The target is an enzyme of the catechol 2,3-dioxygenase-like lactoylglutathione lyase family. The site on it spans a helical stretch, several strands and the loops around them.

Target sequence: MSARFQLVIDCADPARQTAFWAAALGYVREPAPAGHATWKAYYRSLGVPEEELEEMADDDADSIVDPDGAGPRIWFQPVPETKAVKNRLHLDIKVADRTAALQTRREQVDTEVERLTALGATVVRVPEEPAIDHYAVTLHDPEGNEFCVG

Starting design, a 71-residue minibinder: FDVEEALRKIREAVENDDPYGLAFYVLSQGDEVLDVLKLHAAEAANVGDEEMKKRYWKIFYQAVRIIQFFQ

Predicted complex (target, then binder):
């Protein structure tokens, strides 16, 4: 029996990171707990005063979930530290059809890279070695966290 | 419940900007520990200490997210 886990991504801006990664992964913002229409309503039920809630958006979720239930919940935790070194954990996202020829797989990856950069990612490295039968591009998310698509 | 220990867990969470010890203390002792945190956030607001008020609420929200996953 495998363990259940969630992924916690430390960040400076949970709202931007939530939006980027939801779009990147095809995830959705986690709905507020049962019985509450919004996260604001949920926090109000926990006794958070209206003064604090005024600064909160109605759907101010800082977590995303796989709508198909297969992947882990991802929570974006606000931290004061800035990123100083490369990631020790790294997401690899499958986008290419493994059964397709290399040129088709390259085009599929490049199309996804264009989409992700329009969402706020930046390209870090594109492989130049054509003899190897795989193709993956390294990007940074909006806060400079490395990840790959391939 | 042990208010002094709850205060120590709250103080550690705020000082270290690390909600996990507090969250697991709440899981072991009950949600009443969060009532102590809310009282301290309210006191910070009453005396106009906006910096401490924001730090208490940040830790509160973080602890709630951790508790939701582990409970």
């Amino acid at each position: 029996m495998s363990a259940r886990f969630q992924l916690v991504i430390d960040c400076a801006d949970p709202a931007r990171q939530t939006a980027f990664w939801a779009a990147a992964l095809g995830y959705v913002r986690e709905p507020a707990p049962a019985g509450h229409a919004t996260w604001k309503a949920y926090y109000r039920s926990l006794g958070v005063p209206e003064e604090e809630l005024e600064e909160m958006a109605d759907d101010d979720a800082d977590s995303i979930v796989d709508p198909d239930g297969a992947g882990p919940r991802i929570w974006f935790q606000p931290v004061p530290e800035t990123k100083a070194v490369k990631n020790r954990l790294h997401l690899d996202i499958k986008v290419a059809d493994r059964t397709a020829a290399l040129q088709t797989r390259r085009e599929q990856v490049d199309t996804e890279v264009e989409r992700l950069t329009a969402l706020g990612a930046t390209v870090v490295r594109v492989p130049e070695e054509p003899a190897i039968d795989h193709y993956a591009v390294t990007l940074h998310d909006p806060e400079g966290n490395e990840f790959c698509v391939g | 419940f042990d208010v002094e220990e709850a205060l120590r867990k709250i103080r550690e969470a705020v000082e270290n900007d690390d909600p996990y010890g507090l969250a697991f203390y709440v899981l072991s002792q009950g949600d009443e520990v969060l009532d102590v945190l809310k009282l301290h956030a309210a006191e910070a607001a009453n005396v106009g200490d906006e910096e401490m008020k924001k730090r208490y609420w940040k830790i509160f929200y973080q602890a709630v997210r951790i508790i939701q996953f582990f409970q």

All structures and binding outcomes here are computed, not measured. Each step alters the template, meaning the best design so far, which initially meets the target mostly through its fourth helix.

The first substitution is I10Y, in the binder's first helix, where Ile10 has no lasting contact with the target. The model predicts impaired binding. The tyrosine doesn't reach the target either, and although packing shifts elsewhere, the contacts offer no clear explanation.

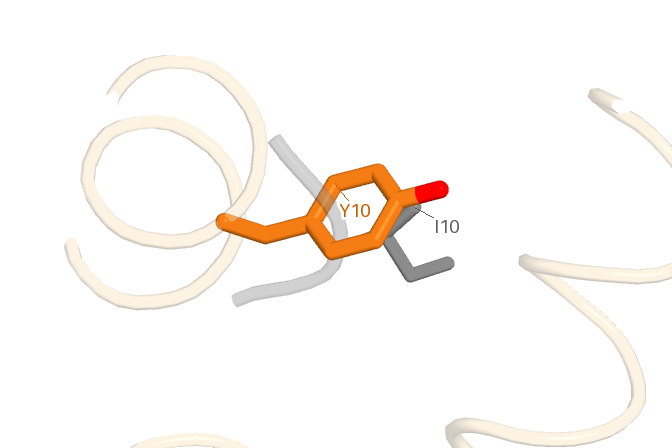
I10Y, with the old side chain gray and the new one orange; target residues, otherwise blue, are too distant to appear. In every panel, a dashed line is a polar contact in that particular model; the description keeps to bonds found in a majority of the models.

I66V shortens a fourth-helix isoleucine that rests against the target's Trp75. The substitution is predicted to be neutral for binding. Valine still touches Trp75, so the extra carbon seems dispensable, but a tie leaves the template unchanged.

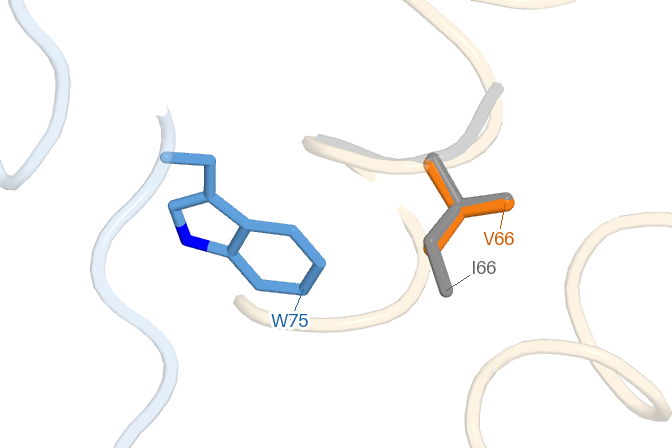
I66V beside the target's Trp75.

R65S replaces a binder arginine that forms salt bridges with the target's Glu30 and Asp62, hydrogen bonds to Ser63, and lies against Trp39 and Trp75, close to the like-charged Arg73. Compared with the template, it produces equivalent predicted binding and is not kept. Serine touches Trp75 and hydrogen bonds to both it and Arg73. Those bonds, plus relief from charge repulsion, may offset the lost salt bridges.

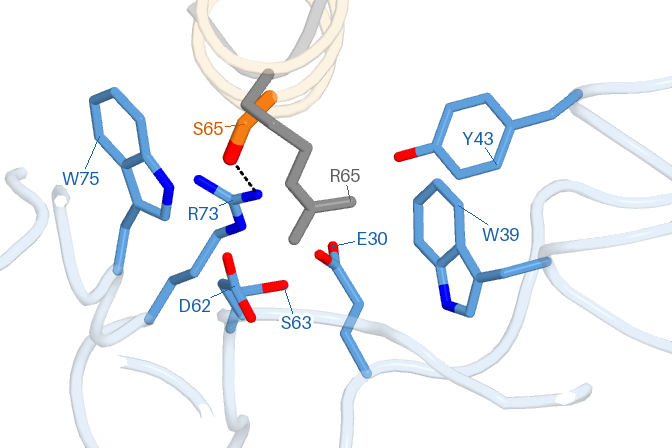
R65S among the target's Glu30, Asp62, Arg73 and Trp75.

Next, Q62A removes a glutamine that contacts the target's Trp75 and hydrogen bonds to the backbone of Pro78. Carrying it, the binder is expected to be no different from the template. Alanine retains only the Trp75 contact, suggesting that the hydrogen bond adds little.

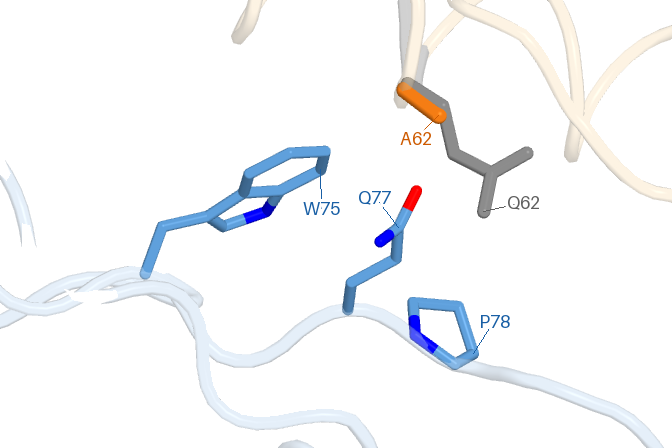
Q62A with the target's Trp75, Gln77 and Pro78.

Q62T tries threonine in place of that same glutamine. Introducing it leaves the computed affinity unchanged. Threonine also touches the target's Trp75 without bonding to Pro78, so the position appears tolerant of smaller side chains. The template keeps Gln62.

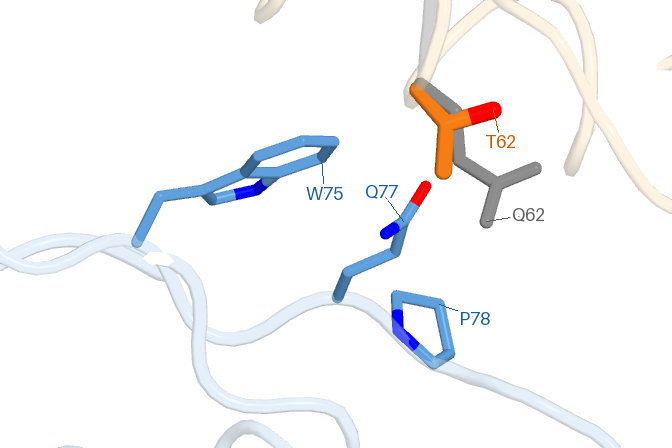
Q62T near the target's Trp75, Gln77 and Pro78.

Q68R changes a glutamine that leans on the target's Trp39 and hydrogen bonds to Tyr42. The model reports unaltered binding, and Gln68 stays. Arginine contacts the target's Pro33, Trp39 and Tyr42 and pairs with Glu30, but the binder's Arg65 loses its own Glu30 salt bridge. One charge pair may simply replace another.

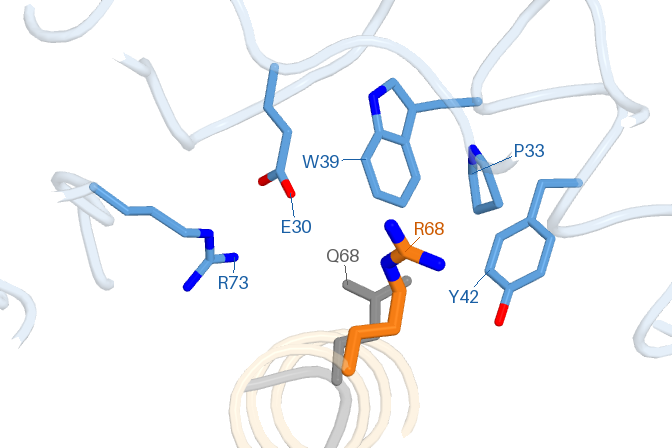
Q68R with the target's Glu30, Pro33, Trp39 and Tyr42.

In the third helix, K38F replaces a lysine hydrogen bonded to the backbone of the target's Leu46. Predicted to be neutral, it is set aside. The ring lies across the target's Leu46, Gly47 and Val48, a gain perhaps cancelled by losing that hydrogen bond and the salt bridges of the binder's Lys53.

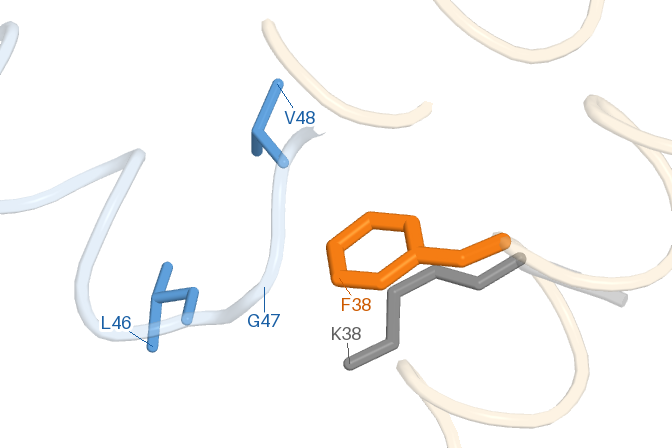
K38F alongside the target's Leu46, Gly47 and Val48.

R65F returns to the arginine paired with the target's Glu30 and Asp62. Relative to the template, it produces looser modelled binding. Phenylalanine touches the target's Trp39, Ala61, Asp62, Ser63 and Trp75, and its backbone bonds to Arg73. The likely problem is that the ring supplies neither arginine's salt bridges nor serine's side-chain hydrogen bonds in a partly polar spot.

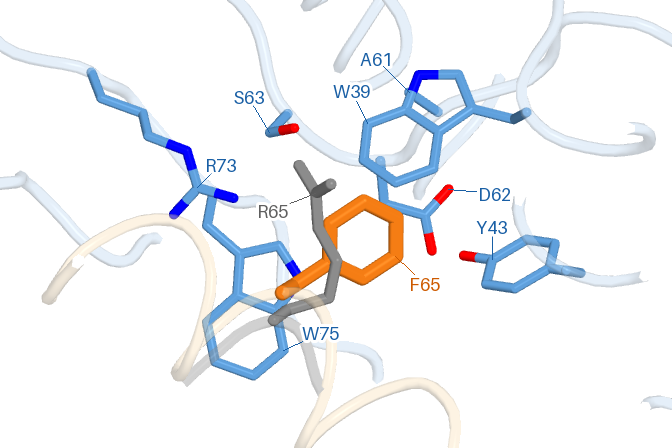
R65F among the target's Trp39, Asp62, Ser63, Arg73 and Trp75.

F69R swaps out a phenylalanine seated against the target's Phe5 and Gln6. With it, the design is predicted to be a weaker binder than the template. Arginine touches the target's Gln6, Arg73 and Trp75 but leaves Phe5. Trading aromatic packing for a positive charge beside Arg73 is a plausible cause.

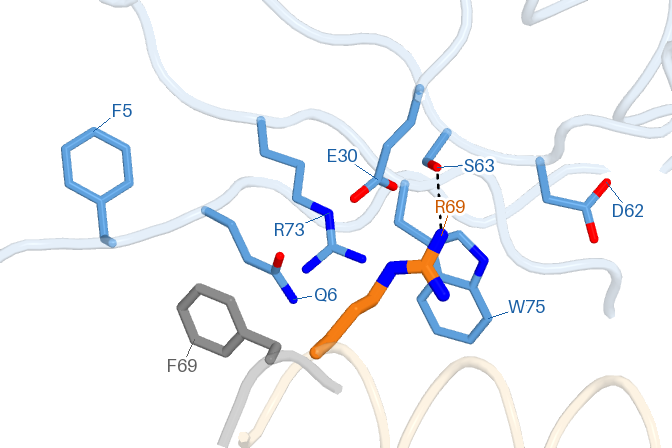
F69R with the target's Phe5, Gln6, Arg73 and Trp75.

R65N puts asparagine where arginine bridges to the target's Glu30 and Asp62. Introducing it decreases the predicted affinity. Like serine, asparagine bonds to the target's Arg73 and touches Trp75, but it lacks serine's hydrogen bond to Trp75, which may leave the lost salt bridges undercompensated.

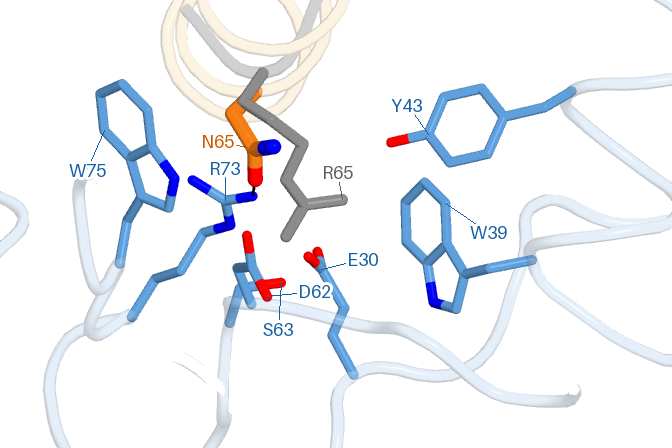
R65N amid the target's Glu30, Asp62, Arg73 and Trp75.

F60Y adds a hydroxyl to a fourth-helix ring that sits against the target's Leu46 and Val48. The model indicates impaired binding. Tyrosine keeps the Val48 contact but loses Leu46, perhaps because a polar tip fits this greasy patch poorly.

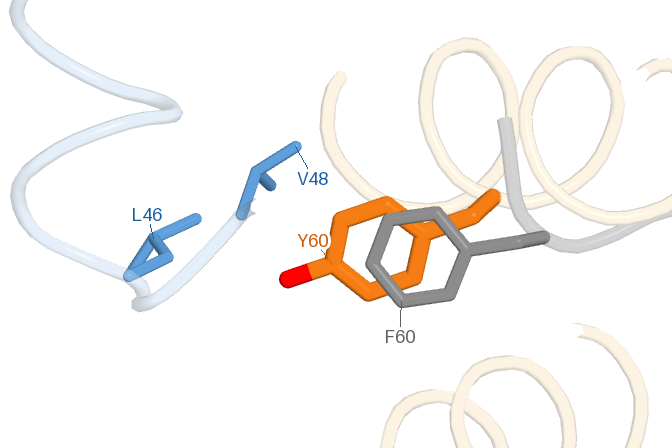
F60Y next to the target's Leu46 and Val48.

L34E replaces a third-helix leucine that has no consistent partner on the target. It is predicted to be favorable for binding, and the variant becomes the template. Glutamate hydrogen bonds to the target's Tyr42 and touches Leu46, which the binder's Leu37 and Lys38 now also rest against. A carboxylate suits a tyrosine hydroxyl, and the benefit may come from engaging more of the third helix.

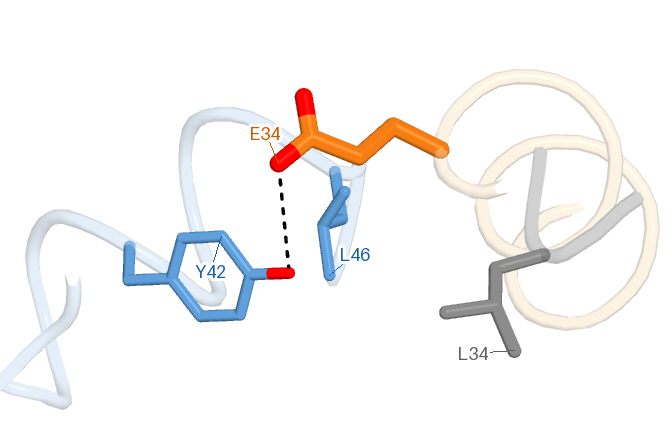
L34E with the target's Tyr42 and Leu46, the old binder overlaid on the new pose.

On this template, F69L replaces a ring that contacts the target's Phe5, Gln6 and now Arg73. It produces looser predicted binding. Leucine touches the target's Gln6, Arg73 and Trp75 and makes a backbone hydrogen bond to Gln6, but misses Phe5. Both replacements at position 69 lose that contact, suggesting that the aromatic pairing matters.

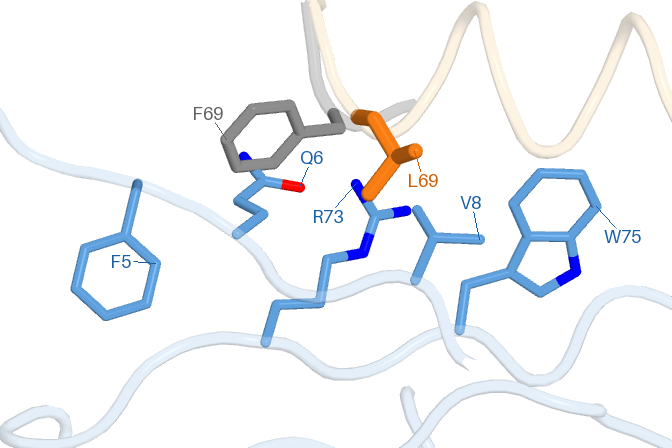
F69L among the target's Phe5, Gln6, Arg73 and Trp75.

Y20F removes the hydroxyl from a second-helix tyrosine that touches the target's Trp75 in the current template. The resulting binder is expected to be no stronger or weaker, so Tyr20 stays. Phenylalanine makes no persistent target contact, implying that this one contributes little.

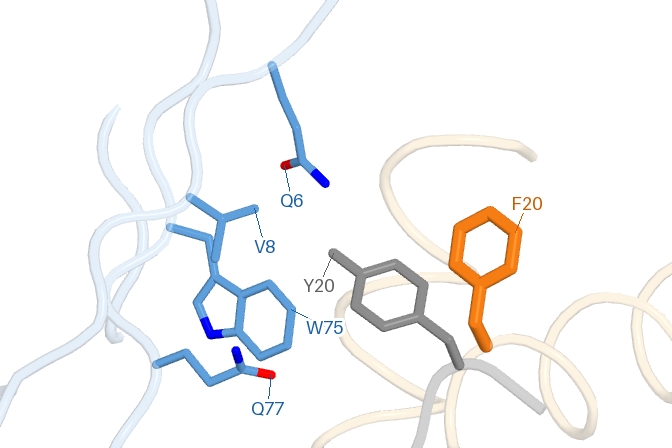
Y20F near the target's Gln6, Val8, Trp75 and Gln77.

R65S is tried again, now alongside Glu34. Here the arginine touches the target's Trp39, Ala61 and Trp75, pairs with Asp62, and hydrogen bonds to Tyr43 and the Asp60 backbone. Its own backbone bonds to Arg73, whose positive charge remains close. Introducing serine increases the predicted affinity, and the substitution joins the template. Serine again bonds to the target's Arg73 and Trp75, without the repulsion. The earlier tie may become a gain because arginine no longer has a Glu30 salt bridge to give up.

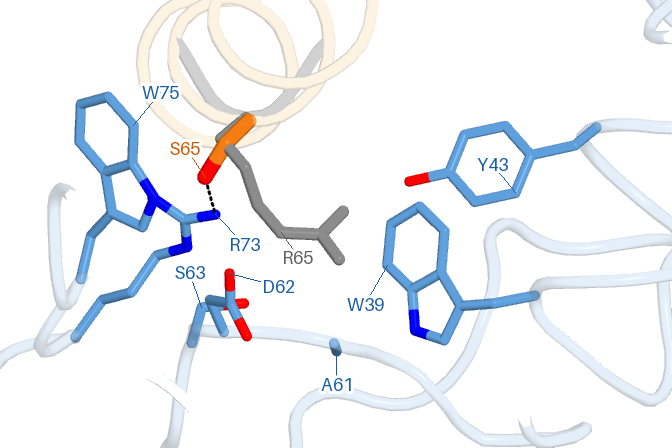
R65S with the target's Trp39, Tyr43, Asp62, Arg73 and Trp75.

E43R reverses the charge of a third-helix glutamate with no stable target contact. The model predicts severely impaired binding. It cannot place this binder on the target reliably, so there are no contacts to explain the drop.

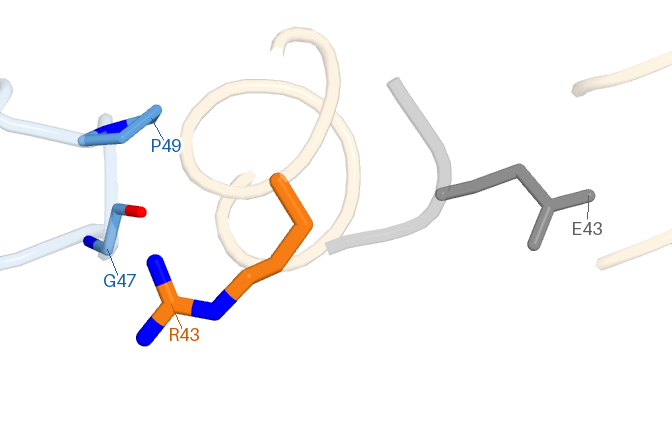
E43R overlaid on the earlier design's pose, near the target's Gly47 and Pro49.

The best design overall carries L34E and R65S. Its interface is confidently modelled, and its predicted binding is far better than that of the starting design.

Final sequence: FDVEEALRKIREAVENDDPYGLAFYVLSQGDEVEDVLKLHAAEAANVGDEEMKKRYWKIFYQAVSIIQFFQ

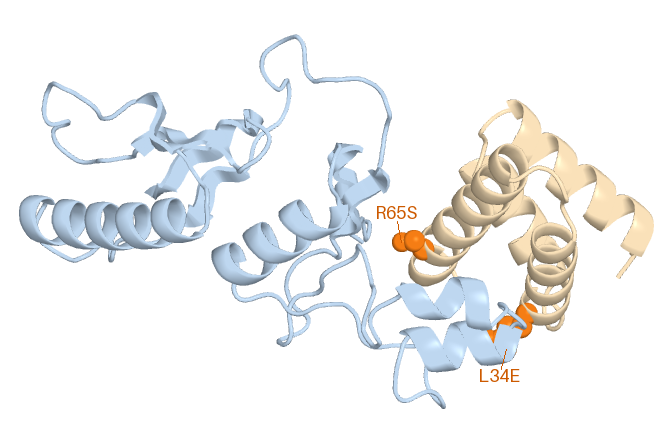
The final complex, with the target pale blue, the binder pale orange, and the L34E and R65S side chains as orange spheres.

For this target, the predictions favor a fourth helix rich in aromatic and nonpolar side chains. The binder's Trp57, Phe60, Tyr61 and Val64 together cover the target's Tyr43, Leu46, Val48, Pro49 and Met56, while phenylalanine at binder position 69 reaches Phe5. From the third helix, Glu34, Leu37 and Lys38 gather around the target's Leu46. Glutamate is preferred to leucine at 34, although its bond to Tyr42 is absent from the final complex. With Glu34 present, position 65 favors a small, polar serine that bonds to both the target's Arg73 and Trp75.

Binder positions 20, 38, 62, 66 and 68 tolerate the substitutions tried without benefiting. The predictions argue against tyrosine at 60, arginine or leucine at 69, and phenylalanine or asparagine at 65. They also disfavor I10Y and especially E43R, so a residue without direct target contacts is not necessarily free to change.